# Side-chain edits in a minibinder against FliS

The target is the flagellar secretion chaperone FliS from Bacillota.

Target sequence: MNNPYNTYKQQSVMTMTAAEMLLMLYDGLLKELNLGLAAFETKDYGEINRAFQKSQKIINYLSSSLDFKYEIAKNLEALYDYFNHTLVEANVKKDPAHVSDVIGMVTEIRDAYAQAAKTVKIEEAAR

Starting binder sequence: MTEEEEADLVDRFDNEGDDDAAKEYVSALRDAVQGKDPEFGKQVVAVFAAEAEREFREFFLDQ

This is the structural model for those sequences.
Amino acid sequence: MNNPYNTYKQQSVMTMTAAEMLLMLYDGLLKELNLGLAAFETKDYGEINRAFQKSQKIINYLSSSLDFKYEIAKNLEALYDYFNHTLVEANVKKDPAHVSDVIGMVTEIRDAYAQAAKTVKIEEAAR
Amino acid sequence: MTEEEEADLVDRFDNEGDDDAAKEYVSALRDAVQGKDPEFGKQVVAVFAAEAEREFREFFLDQ
Repeated sequence: MNNPYNTYKQQSVMTMTAAEMLLMLYDGLLKELNLGLAAFETKDYGEINRAFQKSQKIINYLSSSLDFKYEIAKNLEALYDYFNHTLVEANVKKDPAHVSDVIGMVTEIRDAYAQAAKTVKIEEAAR
Repeated sequence: MTEEEEADLVDRFDNEGDDDAAKEYVSALRDAVQGKDPEFGKQVVAVFAAEAEREFREFFLDQ
């Protein structure tokens, strides 16, 4: 018997819009950032490395998806580079102090994108 | 925020590692979206290229 939760997940991914996929990438990034942050408390350096490498892979995906005909793209690229640098420094120095700052900023960007996508959809419908 | 203020913040976090400048830029981004500026909201939505959609699906399904 197929697991209903696995079937539901597969159907959801196949029907997602680009905006929904982007939001799920941000949620995955937040998950990995939080796992890496928590691993500092147990000094699980293998887990820190795994979680931050995954985080950087997601950040690189986000950066590679930018459309540079928009001026905001260069600012977002610079910000993503800053996030990657912050994660590298946290791992090298064994100092999680700025990881929570990255989590906060990623959360704010995710929420801004979600709001912007909702606002644009409403305005297009009203035109 | 003005284009000059924005450029200064970006230069500081990009070239000097200024954590406070990064936080200020992100806060200004959120504030601009909350003001519901239609042109800025269009840029935020559109800045992610549609051609990356298949790659996003492949990345996410591999999790």

All structures and binding changes here come from a computational model, not from measurement.

## 1. V26M

Binder Val26, in helix 2, sits against target Leu79, Met105, Glu108 and Ile109. With methionine there, predicted binding is weaker, and the starting design remains the current lead.

Met26 touches the same residues, and binder Arg30 gains a salt bridge to target Glu108. The longer, more flexible chain finds no new partner, so compact valine may simply fit better.

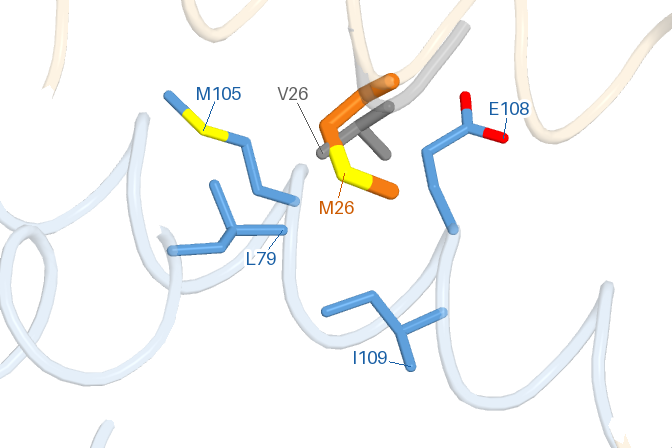
V26M beside target Leu79, Met105, Glu108 and Ile109, with the old side chain gray, the new one orange and target residues blue. The close-ups each come from a single predicted structure, whose polar contacts are dashed; the text follows the consensus of the predictions, so the two can differ.

## 2. K36Y

Binder Lys36 lies in a loop and makes no lasting contact with FliS. The variant ranks far worse.

Tyr36 finds no steady partner either. Contacts shift in helix 3, where binder Phe59 loses target Leu25 and Tyr61, but nothing at the edited site explains so large a drop.

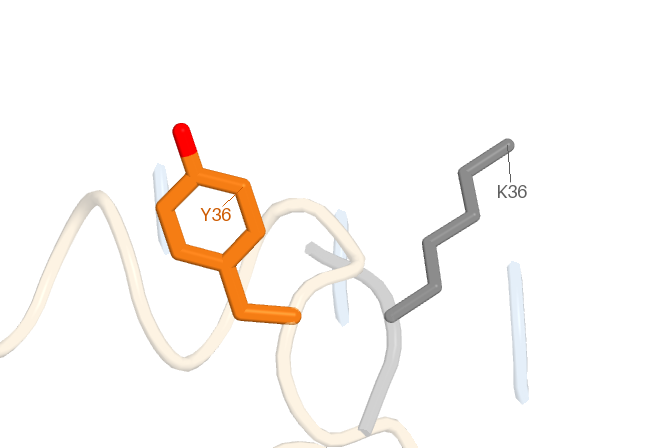
K36Y, with the old binder laid onto the new pose and no target residue near enough to draw.

## 3. E6L+F13D

In binder helix 1, Glu6 hydrogen-bonds to target Asn75, and Phe13 rests on target Ala78, Leu79 and Tyr82. The pair comes out far behind in the prediction.

The model cannot place this binder reliably, so its contacts are unknown. A charged aspartate on a largely hydrophobic patch is a plausible cause, although the two edits are not separated.

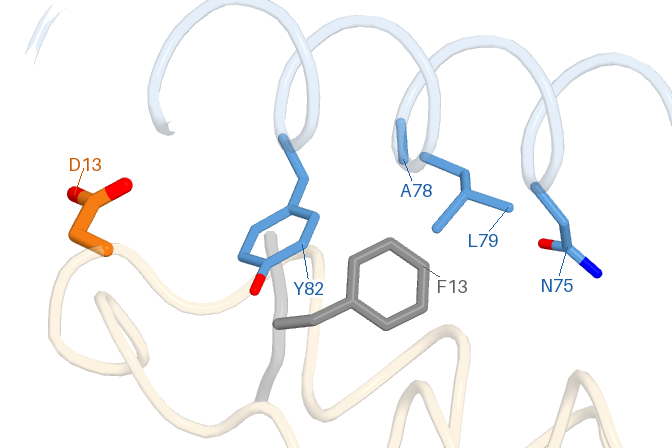
F13D, laid onto the earlier design's pose, with target Asn75, Ala78, Leu79 and Tyr82.

## 4. E6A+D14S

Binder Glu6, the partner of target Asn75, changes together with Asp14, a helix 1 residue that touches target Ala78 and lies near target Asp81. Predicted binding is stronger, and this variant becomes the current lead.

Ala6 only grazes Asn75, as Ser14 does Ala78. The binder shifts, bringing its Ala50, Glu51 and Ala52 against target Asp67, Ser65 and Ala18, respectively. Relief of repulsion from Asp81 may help, but neither edit can be credited alone.

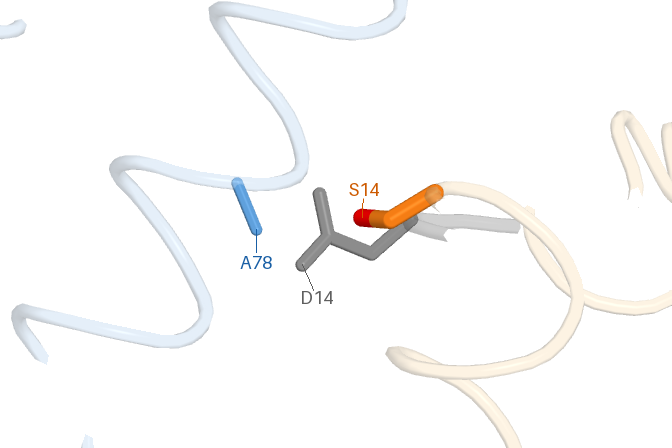
D14S beside target Ala78.

## 5. V45P+F48L

In binder helix 3, Val45 brushes target Ala116 and Val120, while Phe48 lies against target Ile109 and Tyr113. This variant ranks far worse than the current lead.

The pose moves, with Pro45 meeting Val120 and Leu48 trading Ile109 for target Leu22. Proline lacks the backbone NH that helical hydrogen bonding uses, and leucine fills less space than phenylalanine. Either could account for the loss.

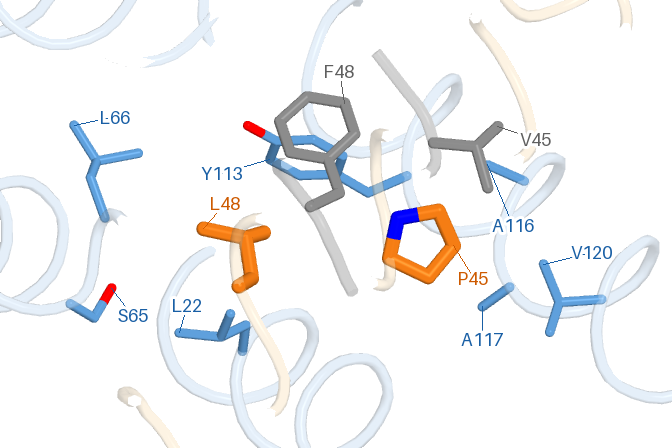
V45P+F48L with target Leu22, Ser65, Leu66, Tyr113, Ala116, Ala117 and Val120.

## 6. E51R+E55I

Further along helix 3, binder Glu51 contacts target Leu62, Ser65 and Leu66. Binder Glu55 touches target Leu25, Tyr61 and Ser65, hydrogen-bonding to Ser65 and the Leu62 backbone. Together the edits give weaker predicted binding.

Arg51 keeps only Ser65, and Ile55 keeps Tyr61 and Ser65 without the hydrogen bonds. Long, positive arginine may fit poorly among the leucines, though this pair alone cannot show which edit is responsible.

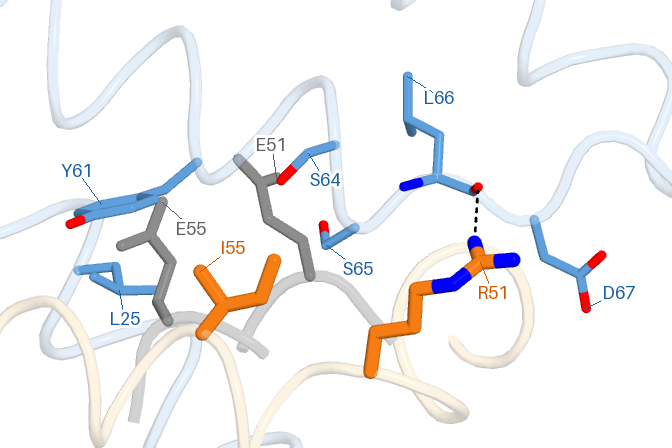
E51R+E55I, with the old binder laid onto the new pose, near target Leu25, Tyr61, Ser65 and Leu66.

## 7. F13L+Q63L

Binder Phe13 covers target Ala78, Leu79 and Tyr82, and the binder's terminal Gln63 touches target Lys9. The variant comes out behind in the prediction.

Leu13 retains the same neighbours, while Leu63 moves to target Leu25, Lys54 and Ile58. Leucine may cover the helix 1 site less well than a flat ring, but the rearranged terminus could also contribute.

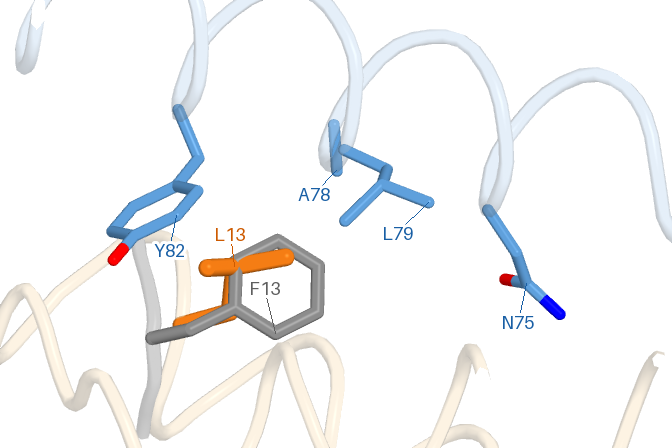
F13L with target Asn75, Ala78, Leu79 and Tyr82.

## 8. A46R

Binder Ala46, in helix 3, touches Tyr70 in a target loop. Predicted binding is essentially unchanged, so the current lead keeps alanine.

Arg46 also leans on Tyr70. The position probably has room for a long side chain to reach solvent, at little cost or benefit.

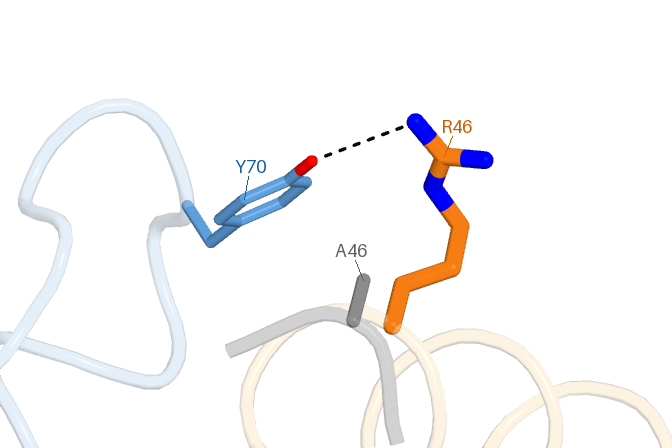
A46R beside target Tyr70.

## 9. F40Y+F48K

In binder helix 3, Phe40 contacts target Ile72, and Phe48 contacts target Ile109 and Tyr113. Replacing both makes predicted binding far weaker.

Tyr40 stays on Ile72. In a shifted pose, Lys48 loses Ile109, lies along target Leu22, Leu66 and Tyr113, and hydrogen-bonds to the backbone of target Leu62. Burying a charge among hydrophobic residues seems the likelier cost, though it is not tested alone.

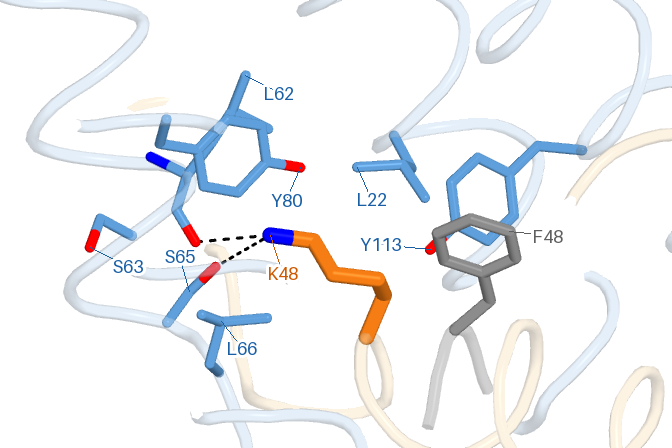
F48K with target Leu22, Leu62, Ser65, Leu66, Tyr80 and Tyr113.

## 10. D19P+V33L

Early in helix 2, binder Asp19 hydrogen-bonds to target Tyr82 and His98, close to target Asp101. Late in that helix, Val33 touches target Ala112 and Ala116. The variant ranks better and becomes the current lead.

Pro19 only skims Tyr82 and His98, while Leu33 reaches Ala112 and target Tyr113. Removing a negative charge near Asp101 may outweigh the lost hydrogen bonds, and proline is often tolerated at the start of a helix. Leucine's longer reach may also help.

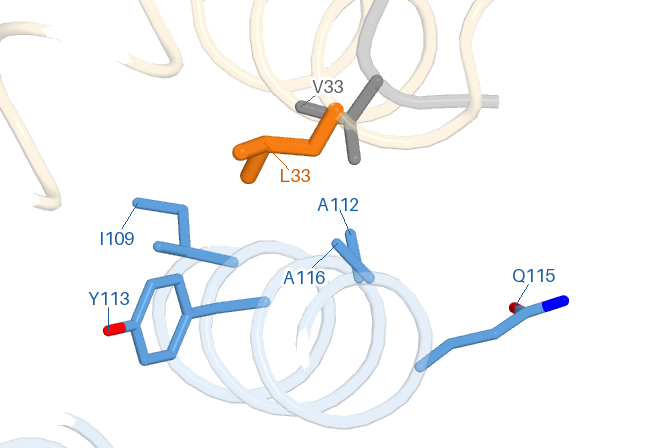
V33L with target Ile109, Ala112, Tyr113, Gln115 and Ala116.

## 11. F13T+E51Y

Binder Phe13 still spans target Ala78, Leu79 and Tyr82. Binder Glu51 now touches target Ser65 and Leu66 and hydrogen-bonds to target Tyr80. The prediction puts this pair behind the current lead.

Thr13 holds only Tyr82, whereas Tyr51 keeps the glutamate's partners and adds target Leu22 and Leu62. Reduced coverage at position 13 is the more apparent explanation, although tyrosine's own effect is unknown.

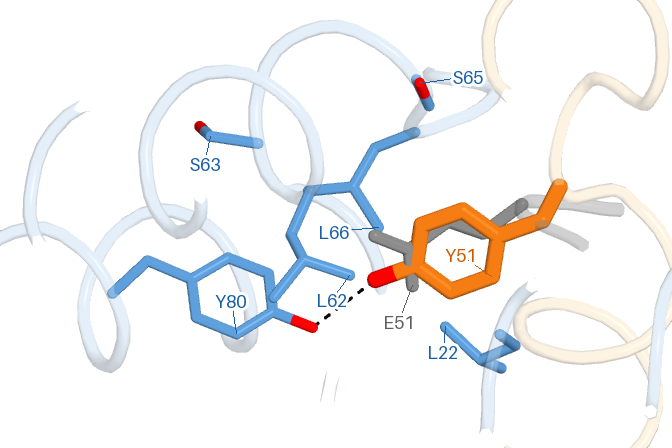
E51Y with target Leu22, Leu62, Ser63, Ser65, Leu66 and Tyr80.

## 12. A52L+E55V

In binder helix 3, Ala52 fits against target Ala18 and Leu22, and Glu55 against target Leu25, Tyr61 and Ser65. Predicted binding is far weaker.

Leu52 adds target Met21, and Val55 loses Leu25. Binder Val47 and Phe48 also lose target Leu76 and Ile109, respectively. Extra bulk at 52 may lever the helix out of place, while valine may be too short at 55.

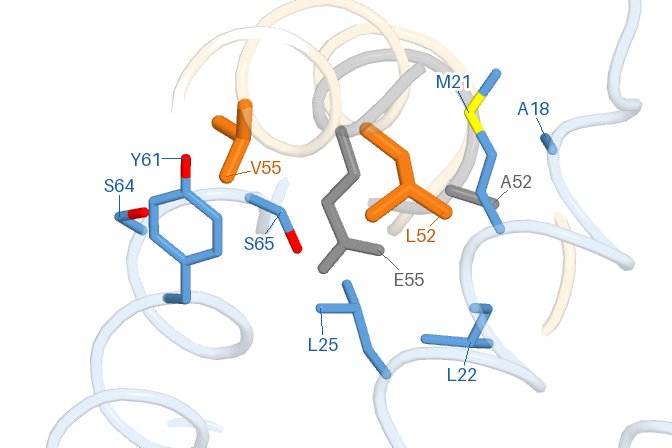
A52L+E55V with target Ala18, Met21, Leu22, Leu25, Tyr61 and Ser65.

## 13. E55I

Binder Glu55, next to target Leu25, Tyr61 and Ser65, now changes alone. The variant comes out ahead in the prediction and is carried forward as the current lead.

Ile55 keeps those neighbours and adds target Met21, suggesting that this mostly nonpolar surface prefers a hydrophobic chain of sufficient reach. The result also points to Arg51 as the liability in variant 6, though that variant had a different background.

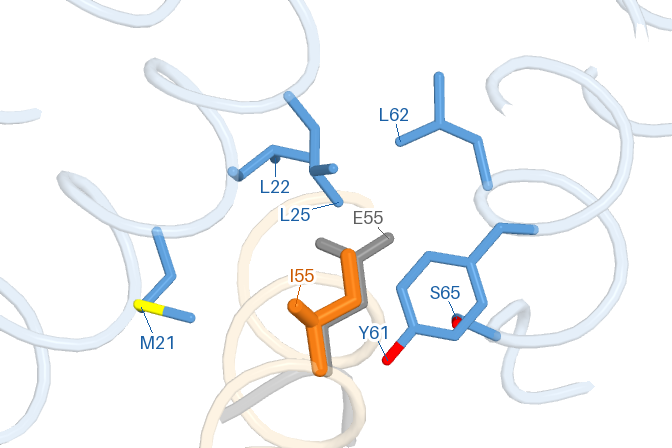
E55I with target Met21, Leu22, Leu25, Tyr61, Leu62 and Ser65.

## 14. E51Q

In the current lead, binder Glu51 touches target Leu22, Leu62, Ser65 and Leu66 and hydrogen-bonds to target Tyr80. Glutamine ranks about the same and is not carried forward.

Gln51 hydrogen-bonds instead to Ser65 and the Leu62 backbone. One set of polar contacts apparently substitutes for another, so the negative charge seems dispensable.

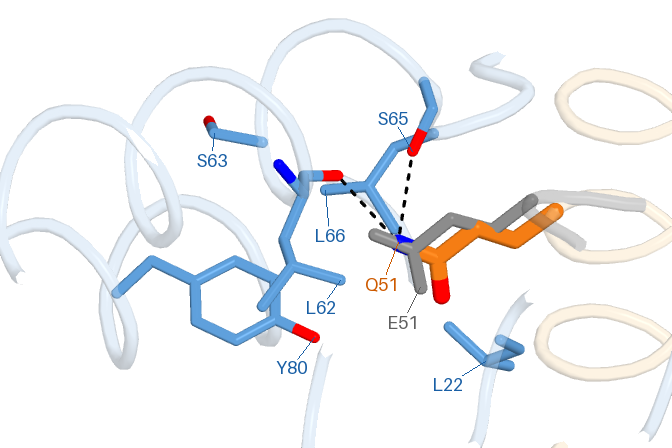
E51Q with target Leu22, Leu62, Ser63, Ser65, Leu66 and Tyr80.

## 15. F13W

Binder Phe13, on target Ala78, Leu79 and Tyr82, becomes a larger aromatic residue. Predicted binding is weaker.

Trp13 meets the same residues, so the local contacts offer no clear explanation. As the only isolated edit at this position, it suggests that phenylalanine's size and shape matter beyond aromatic character.

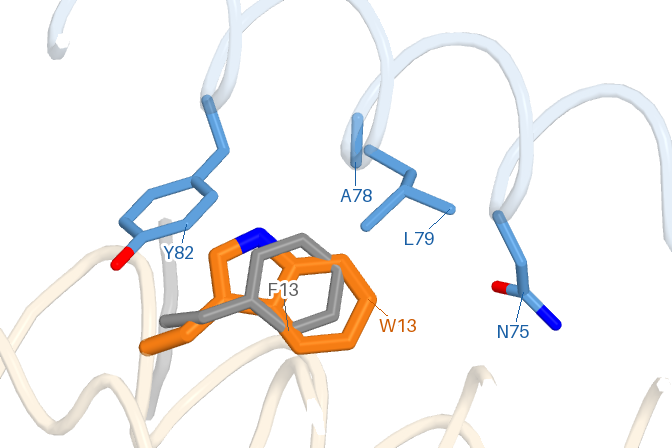
F13W with target Asn75, Ala78, Leu79 and Tyr82.

## 16. A22L+F48V

Binder Ala22, in helix 2, nestles against target Tyr82 and Met105, while binder Phe48 contacts target Leu76, Ile109 and Tyr113. The variant ranks far worse.

No dependable bound arrangement emerges. Leucine may crowd a site suited to alanine, and valine may leave a gap where the ring was, but their effects cannot be separated.

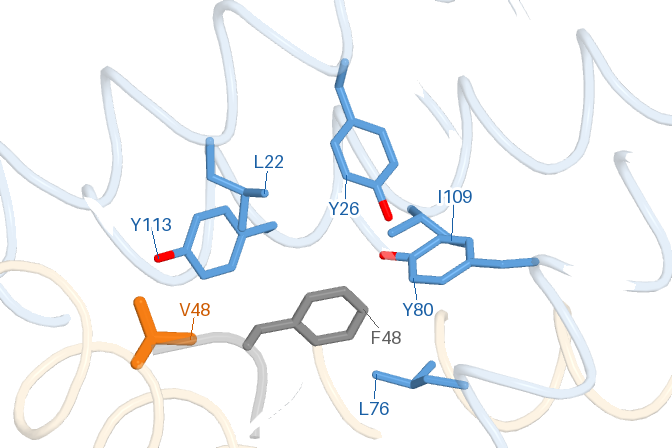
F48V, laid onto the earlier design's pose, with target Leu22, Tyr26, Leu76, Tyr80, Ile109 and Tyr113.

## What the predictions favor

The best design overall is variant 13, which carries E6A+D14S+D19P+V33L+E55I. It ranks far better than the start, and its interface is predicted with confidence.

Final binder sequence: MTEEEAADLVDRFSNEGDPDAAKEYVSALRDALQGKDPEFGKQVVAVFAAEAERIFREFFLDQ

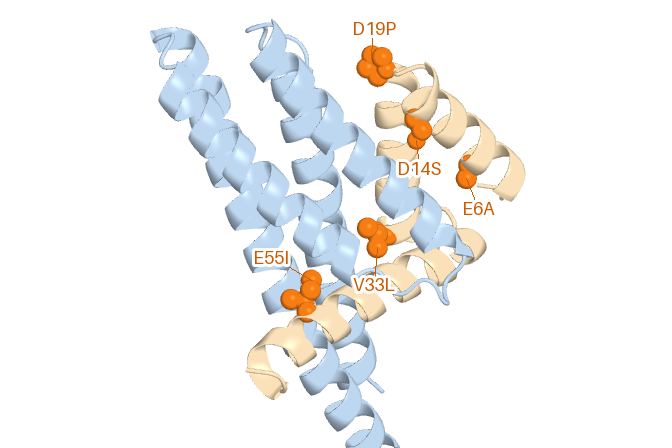
The final complex, with the target pale blue, the binder pale orange and side chains that differ from the start as orange spheres.

The predictions favor a largely hydrophobic interface with side chains sized to their sites. On binder helices 1 and 2, that means Phe13 over target Ala78, Leu79 and Tyr82, compact Val26 against target Met105 and Ile109, and probably Leu33 beside target Tyr113. On helix 3, it means Val47 by target Ile72, Phe48 against target Leu76, Ile109 and Tyr113, and Ile55 on target Met21, Leu25 and Tyr61. Every variant replacing Phe48 ranks far worse, though each carries a second edit.

Polar contacts complete the modelled interface. Binder Lys23 and Arg30 form salt bridges with target Asp101 and Glu108, respectively, and binder position 51 accepts either glutamate or glutamine. Neutral residues at binder positions 14 and 19, near target aspartates, appear preferable to acidic ones.

The clearest things to avoid in the binder are tryptophan at 13, methionine at 26 and, for unexplained reasons, tyrosine at 36. With less certainty, the paired edits argue against smaller or charged residues at 13 and 48, bulk in place of Ala22 and Ala52, arginine at 51, and proline within helix 3.